Scientist: The target is the bacterial regulatory protein ArsR: MLEALLGTKNRELTLQYLLVFNEGYAREIAKYFDVSLPSIQNQLQHFEANGLALSKMSGRTKVYFLNPRYAFLEELTALLVKARSYYKPELKEKFEMQRKRPRRVGKPL

The starting nanobody, numbered sequentially along its chain, is: QLQLVESGGGLVQAGGSMRLSCAASRNIKAYTVGWHRQAPGKQRELVAKILLDDPFYADSVKGRFTISRDNTKNTVYLQMNSLKVEDTAVYYCAALKPGSRYLYWGQGTQVTVSS

Here is the predicted structure of the unmutated complex.
Amino acid sequence: MLEALLGTKNRELTLQYLLVFNEGYAREIAKYFDVSLPSIQNQLQHFEANGLALSKMSGRTKVYFLNPRYAFLEELTALLVKARSYYKPELKEKFEMQRKRPRRVGKPL
Amino acid sequence: QLQLVESGGGLVQAGGSMRLSCAASRNIKAYTVGWHRQAPGKQRELVAKILLDDPFYADSVKGRFTISRDNTKNTVYLQMNSLKVEDTAVYYCAALKPGSRYLYWGQGTQVTVSS
Repeated sequence: MLEALLGTKNRELTLQYLLVFNEGYAREIAKYFDVSLPSIQNQLQHFEANGLALSKMSGRTKVYFLNPRYAFLEELTALLVKARSYYKPELKEKFEMQRKRPRRVGKPL
Repeated sequence: QLQLVESGGGLVQAGGSMRLSCAASRNIKAYTVGWHRQAPGKQRELVAKILLDDPFYADSVKGRFTISRDNTKNTVYLQMNSLKVEDTAVYYCAALKPGSRYLYWGQGTQVTVSS
């Protein structure tokens, strides 16, 4: 939906994943959308380099999350939520299953 | 710091309805706000959450509960219909800013569903 602004569909999907599931690492995101790992790695590295995402190590895995101090985070969030309302049912459903993800190790209750 | 205060809990008969409120001490427009519940002897579980106009529901409450927000009042609501005895729990409001790993919690409000 936002390819005209973001340049690629994978960039949009990566942002949606981080917004909906709060965090992610490259391999799980690539597997979730059945897309190439290098494409997702490139998007995550780009976001971190430009301050849209931050990362931390969890064991040997680099975990990314949206920067809570990103100046346009509220506006970006609104744009991404609106874009999801236009997704085809198959894609939209991928973002409706988020309760199975937020109970990851390390989250308070 | 953000403070969350729940209200609206109490005793209700099975099949009844109840509305919970979560009032925030400051603007929560950009936050994911949700309701968790904890029954005696069980772990706290997510019930519903909302980001802007995008709600999510646990399977156990889908179709019975509705989450909504009023940003002019910094308040999030949980409308609970067709209540069951197994819905009996302490209900907690929680708020999370996108990208943050720190959840703010309210004090909880008791909901008791009698048969």

All structures and binding outcomes here are computed predictions, not experimental measurements.

What does mutating the binder's Ser100 to Pro do?

Colleague: It is predicted to impair binding severely. In CDR3, the backbone of Ser100 hydrogen-bonds to target Asn22, while the mutant has no reliable placement. Proline lacks an amide hydrogen and restricts the backbone, either of which could disrupt this loop.

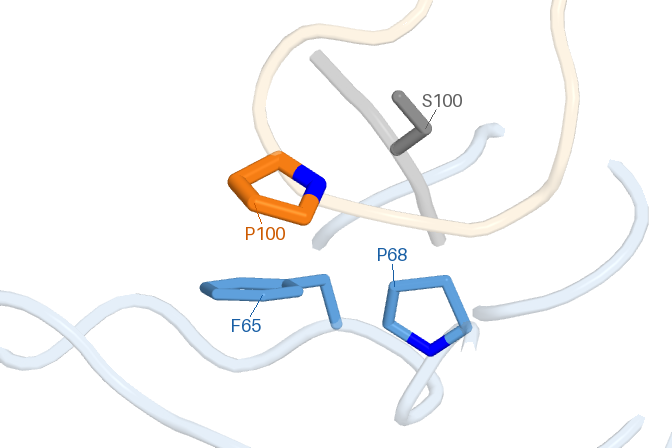
Ser100 to Pro overlaid on the earlier pose, with the old side chain gray, the new one orange, and target Phe65 and Pro68 blue. Each close-up shows one of several predicted models, with close polar atoms joined by dashes; the discussion ignores those that don't recur across predictions.

Scientist: And Leu96 to Ser, in the same loop?

Colleague: The modelled interface deteriorates. Leu96 only grazes target Asn22, yet with serine the binder's position becomes uncertain. So faint a contact does not explain the loss.

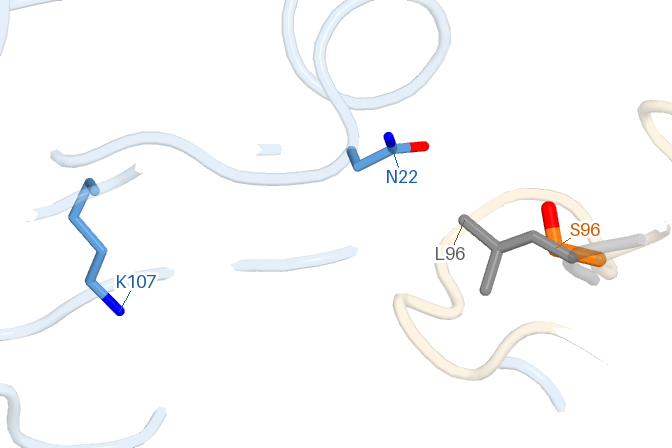
Leu96 to Ser, with target Asn22 and Lys107.

Scientist: What about Lys29 to Met in CDR1?

Colleague: This mutation is predicted to impair binding. Lys29 brushes target Glu74, and the mutant finds no dependable pose. Removing a positive charge near that acid may cost some attraction.

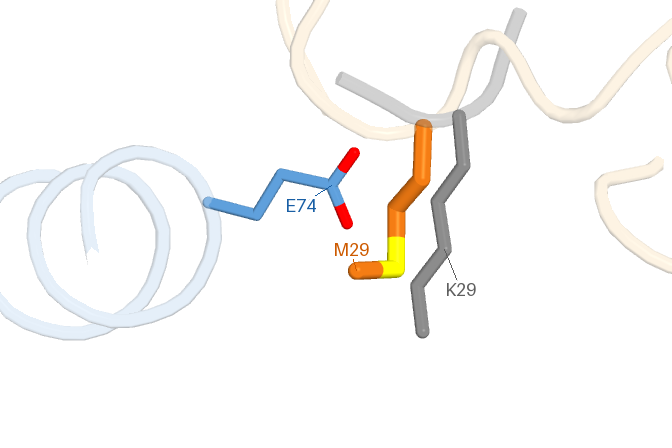
Lys29 to Met, with target Glu74.

Scientist: How does Asp54 to Thr fare in CDR2?

Colleague: The modelled interface deteriorates sharply. Asp54 forms a salt bridge with target Arg84, which neutral threonine cannot replace. No convincing complex emerges, suggesting that the charge pair is an anchor.

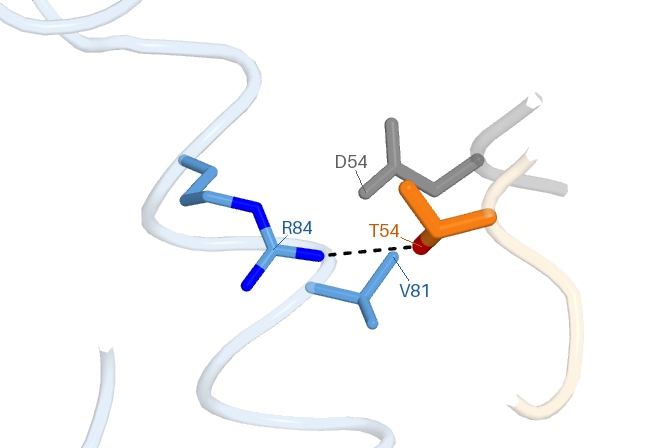
Asp54 to Thr, with target Val81 and Arg84.

Scientist: Back in CDR3, what about Gly99 to Tyr?

Colleague: It is predicted to impair binding greatly. The Gly99 backbone hydrogen-bonds to target Asn22, whereas the mutant cannot be placed reliably. The loop may need glycine's small size or unusual backbone freedom.

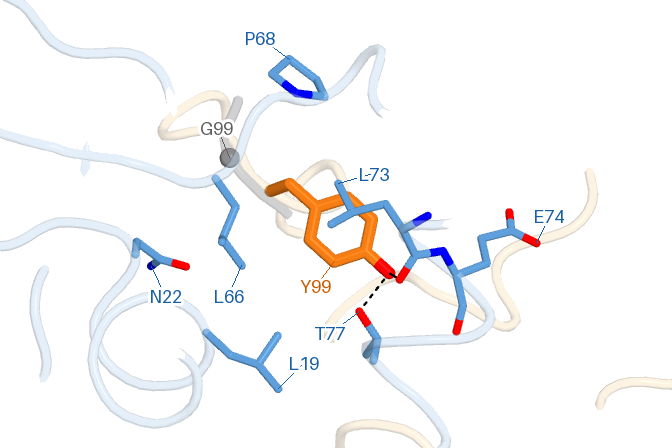
Gly99 to Tyr, with target residues including Asn22, Leu66 and Pro68.

Scientist: And Gly99 to Ile?

Colleague: Again the modelled interface deteriorates badly. No trustworthy pose remains to support the bond to target Asn22. Aromatic and branched side chains fare alike, which points to limited room or backbone strain.

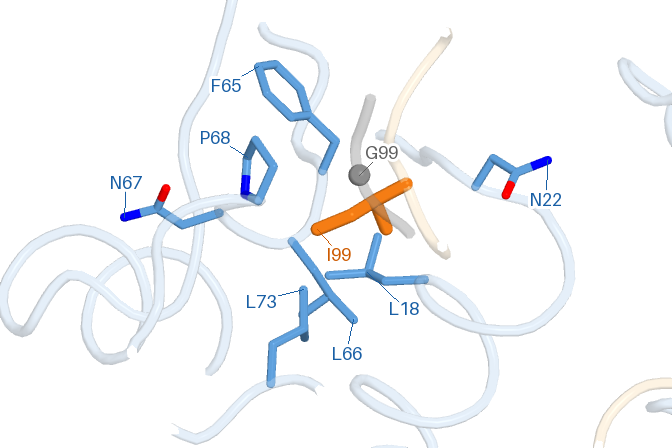
Gly99 to Ile, with target residues including Asn22, Phe65 and Pro68.

Scientist: What does Leu96 to Trp do?

Colleague: Predicted binding is essentially unchanged. Where leucine grazed target Asn22, tryptophan rests against target Arg104. The binder shifts, bringing its Arg101 onto target Phe65 and its Leu103 onto target Arg104, but its Lys97 loses a hydrogen bond to the target's Pro68 backbone. Gains and losses may cancel, and Leu96 stays.

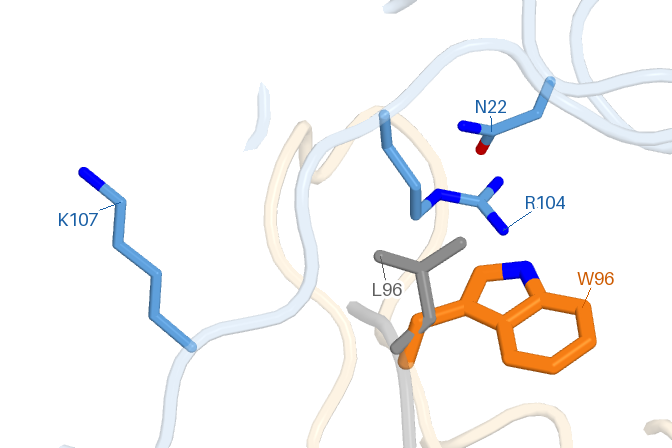
Leu96 to Trp, with target Asn22, Arg104 and Lys107.

Scientist: And Lys49 to Leu in CDR2?

Colleague: That is predicted to impair binding severely. Lys49 makes only glancing contact with target Val20, yet the mutant has no credible pose. The contacts leave this unexplained.

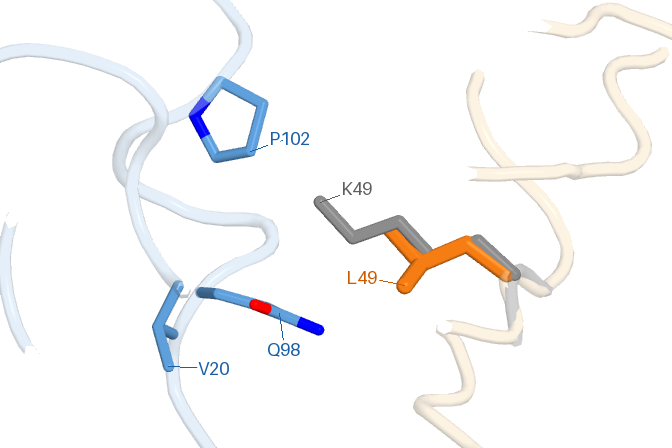
Lys49 to Leu overlaid on the earlier pose, with target Val20, Gln98 and Pro102.

Scientist: What if CDR3 takes both Leu96 to Thr and Leu103 to Tyr?

Colleague: The modelled interface holds about level. Thr96 gives up the light touch on target Asn22, while Tyr103 meets target Arg103 where leucine had no lasting partner. In a shifted pose, binder Lys49 gains a hydrogen bond to the target's Val20 backbone, and binder Lys97 loses its bond to Pro68. The starting design remains the running best.

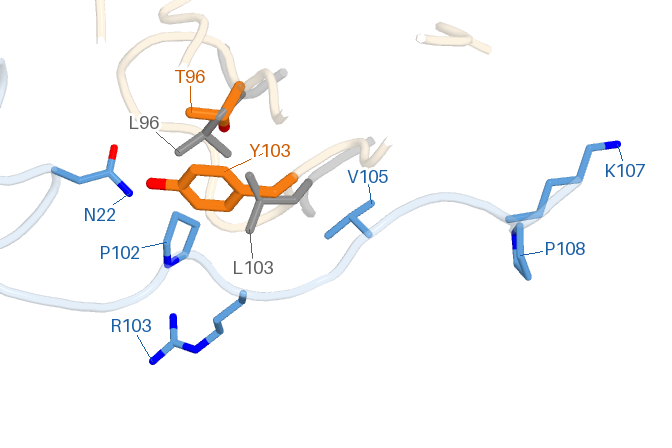
Leu96 to Thr and Leu103 to Tyr, with target residues including Asn22, Arg103 and Lys107.

Scientist: How about Ala30 to Tyr in CDR1?

Colleague: It is predicted to improve binding, and this mutant becomes the running best. Both residues lie against target Glu74, but the ring plausibly covers more surface. The gain comes although binder Lys97 and Gly99 lose their hydrogen bonds and binder Pro98 leaves target Leu19.

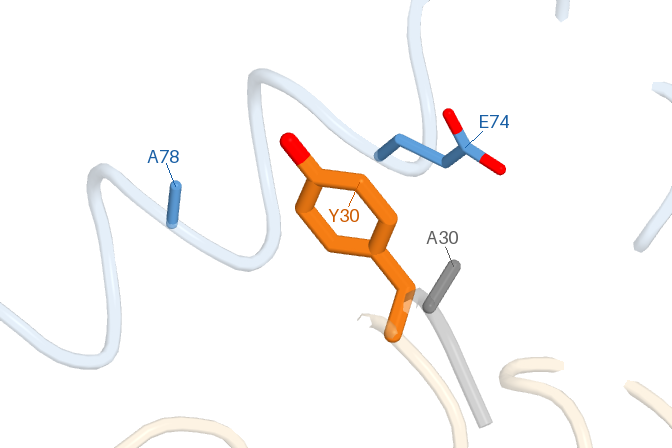
Ala30 to Tyr, with target Glu74 and Ala78.

Scientist: With Tyr30 carried forward, what does Leu103 to Pro do?

Colleague: Predicted binding hardly moves, so leucine stays. Leu103 skims target Lys107 and Leu109, while proline settles against Leu109, as does binder Leu96. That extra packing brings no clear benefit.

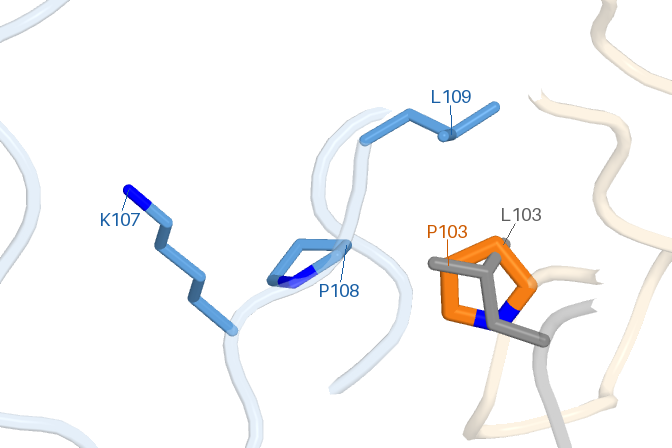
Leu103 to Pro, with target Lys107, Pro108 and Leu109.

Scientist: And Leu51 to Tyr in CDR2?

Colleague: The modelled interface deteriorates drastically. Leu51 nestles against Leu19, Thr77 and Val81 on the target's helices, and the mutant lacks a reliable pose. This largely nonpolar patch probably cannot accommodate a long ring with a polar tip.

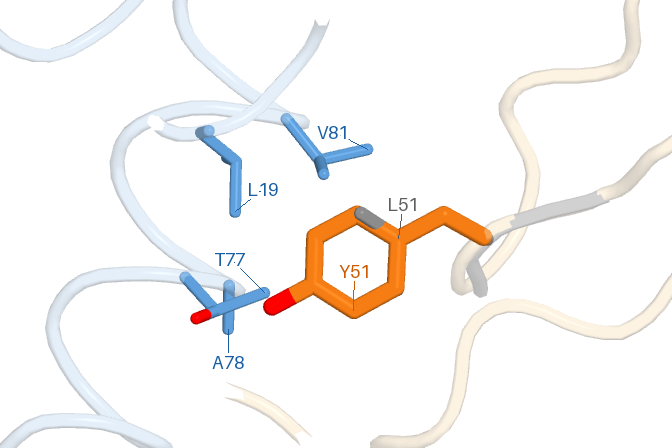
Leu51 to Tyr overlaid on the earlier pose, with target Leu19, Thr77, Ala78 and Val81.

Scientist: What about Phe56 to Trp in CDR2, together with Pro98 to Leu in CDR3?

Colleague: The pair is predicted to impair binding. Trp56 keeps phenylalanine's contact with target Glu96, hydrogen-bonds to its backbone and reaches target Gln98. Leu98 keeps proline's contact with target Leu73 and adds Thr77. However, the binder shifts and its Leu51 leaves target Val81. The added bulk may displace useful packing, though neither mutation can be blamed alone.

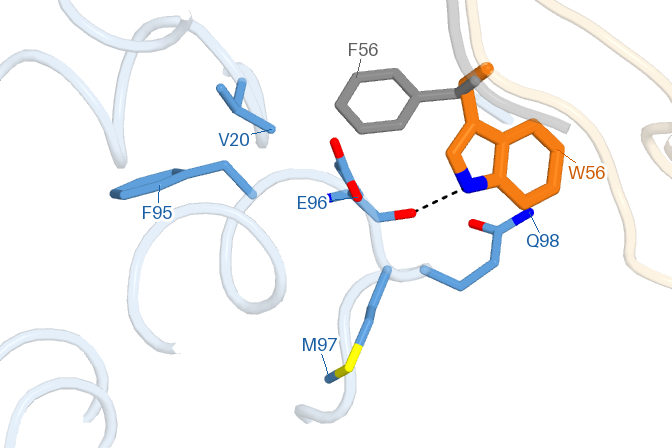
Phe56 to Trp, with target Val20 and Phe95 through Gln98.

Scientist: And Phe56 to Val with Pro98 to Tyr?

Colleague: Here the modelled interface deteriorates steeply. Phe56 and Pro98 rest on target Glu96 and Leu73 respectively, but the double mutant cannot be positioned with confidence. Both unfavorable pairs remove Pro98, so its ring may help shape CDR3, although no mutant isolates it.

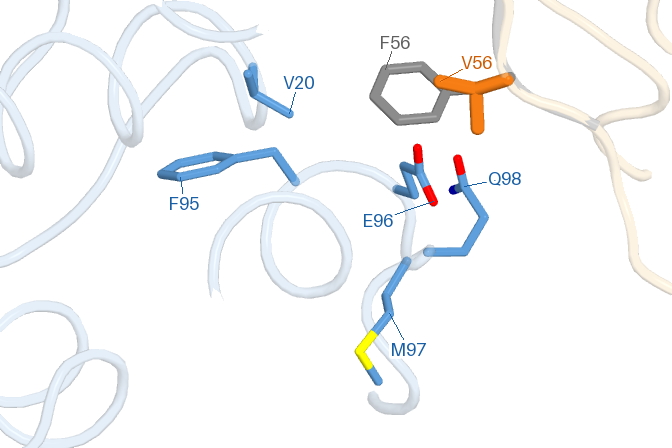
Phe56 to Val overlaid on the earlier pose, with target Val20 and Phe95 through Gln98.

Scientist: What does Phe56 to Ser do alone?

Colleague: It is predicted to improve binding greatly, giving a new running best. Phenylalanine leaned on target Glu96, whereas serine contacts target Met97 and hydrogen-bonds to its backbone. The pose shifts and the framework joins in: binder Leu46 meets Met97, while binder His36 bonds to the target's Pro108 backbone and touches Leu109. A small polar side chain may let this target loop come closer.

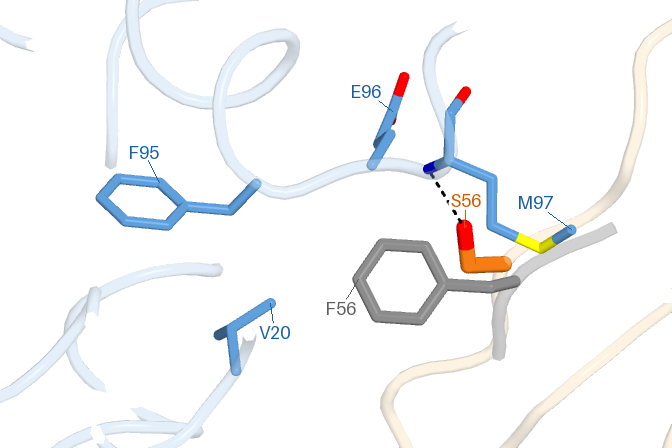
Phe56 to Ser, with target Val20, Phe95, Glu96 and Met97.

Scientist: Keeping Ser56, what about Gly99 to Ser with Leu103 to Asp?

Colleague: The modelled interface deteriorates severely. Ser99 presses on target Leu66 and Pro68, which glycine only brushed, but Asp103 abandons leucine's packing on target Pro108 and Leu109. As the binder moves, its Pro98 gains target Leu19, its His36 loses the bond to Pro108, and its His36 and Leu46 leave Leu109. A charge probably suits that nonpolar tail poorly, though losing glycine may also contribute.

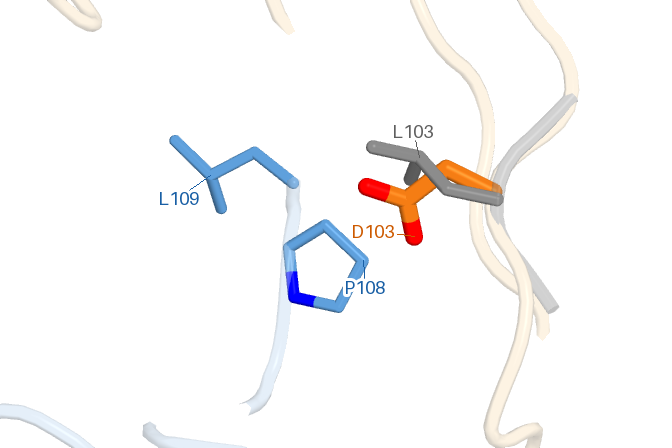
Leu103 to Asp, with target Pro108 and Leu109.

Scientist: And Leu103 to Tyr by itself?

Colleague: This one is predicted to impair binding. Tyrosine trades packing on target Pro108 and Leu109 for a faint touch on target Asn22, and binder His36 and Leu46 again release the tail. Tyr103 was tolerated earlier alongside Thr96, perhaps because Leu103 then had no steady contact to lose.

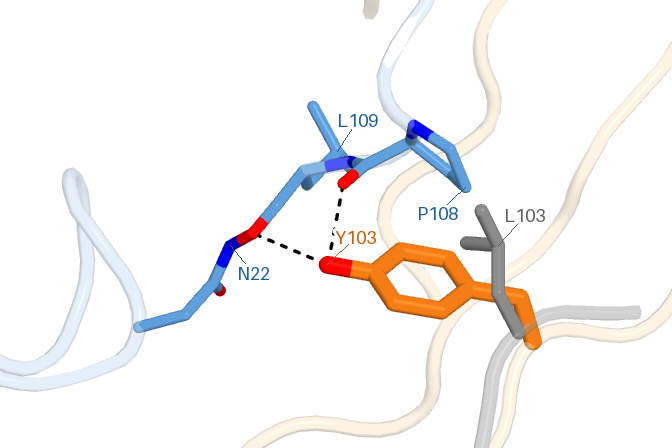
Leu103 to Tyr, with target Asn22, Pro108 and Leu109.

Scientist: How do Ser56 to Asn and Ser100 to Glu fare together?

Colleague: The modelled interface improves, and both enter the running best. Asn56 stays against target Met97 without serine's hydrogen bond. Ser100 only grazed target Pro68, while the Glu100 backbone bonds to target Asn22, and binder Pro98 regains target Leu19. Binder His36 loses its bond to target Pro108, and binder Asp59 its packing and salt bridge with target Arg99. Better seating of CDR3 may outweigh those losses, but the credit cannot be divided.

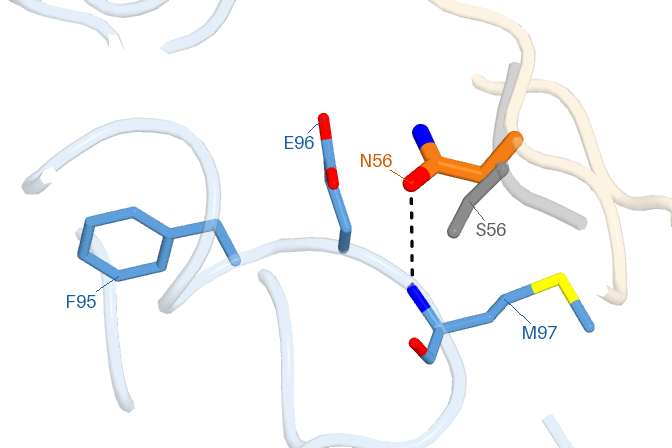
Ser56 to Asn, with target Phe95, Glu96 and Met97.

Scientist: What about Tyr30 to Lys?

Colleague: It is predicted to impair binding heavily. Lysine keeps the contact with target Glu74 and adds a salt bridge, yet binder Pro98 leaves target Leu73 and binder Arg101 no longer lies against target Lys56. Since tyrosine also beats alanine, a broad ring may matter more here than complementary charge.

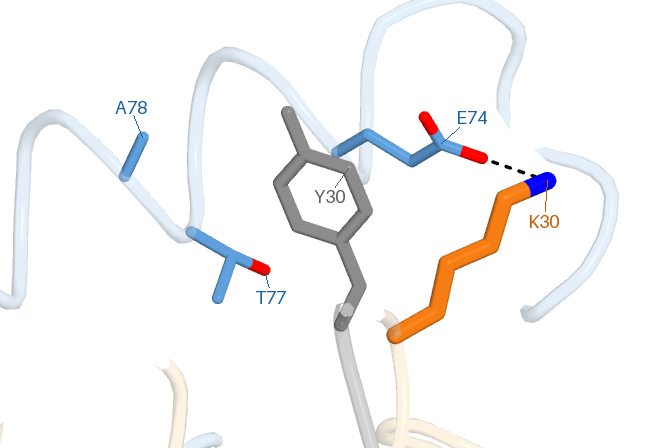
Tyr30 to Lys, with target Glu74, Thr77 and Ala78.

Scientist: Which design comes out best overall?

Colleague: The one combining Ala30 to Tyr, Phe56 to Asn and Ser100 to Glu. It has a confidently modelled interface and is predicted to bind far better than the start: QLQLVESGGGLVQAGGSMRLSCAASRNIKYYTVGWHRQAPGKQRELVAKILLDDPNYADSVKGRFTISRDNTKNTVYLQMNSLKVEDTAVYYCAALKPGERYLYWGQGTQVTVSS

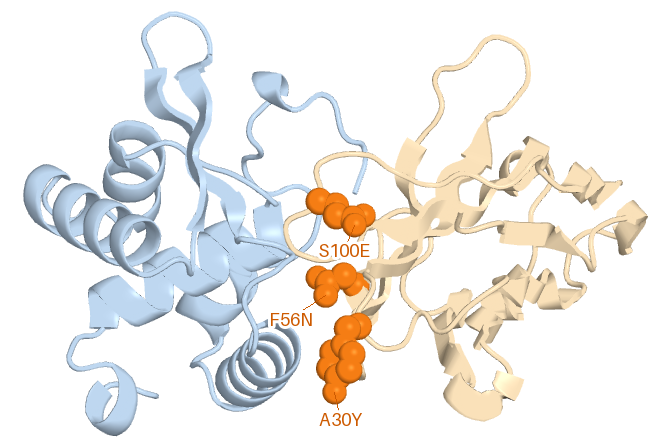
The final complex, with the target pale blue, the binder pale orange and side chains differing from the start as orange spheres.

Scientist: So what does this target want from a binder?

Colleague: Against the target's helices, the predictions favor aliphatic side chains, with binder Leu51 and Leu52 covering target Leu19, Thr77, Ala78 and Val81. They also favor an acid at binder position 54 for target Arg84, tyrosine at 30 against target Glu74, and a small polar residue at 56 beside target Met97.

In CDR3, they favor keeping Pro98 on target Leu19 and Leu73, glycine at 99, a backbone at 100 that can bond to target Asn22, and Arg101 paired with target Glu23. Nonpolar binder residues Leu46, Leu96, Leu103 and Trp105 hold the target's tail.

The predictions argue against proline at binder position 100, bulk at 99, tyrosine at 51, lysine at 30, and swapping Lys29 or Lys49 for nonpolar residues. Once Leu103 engages the tail, they also disfavor tyrosine and possibly aspartate there.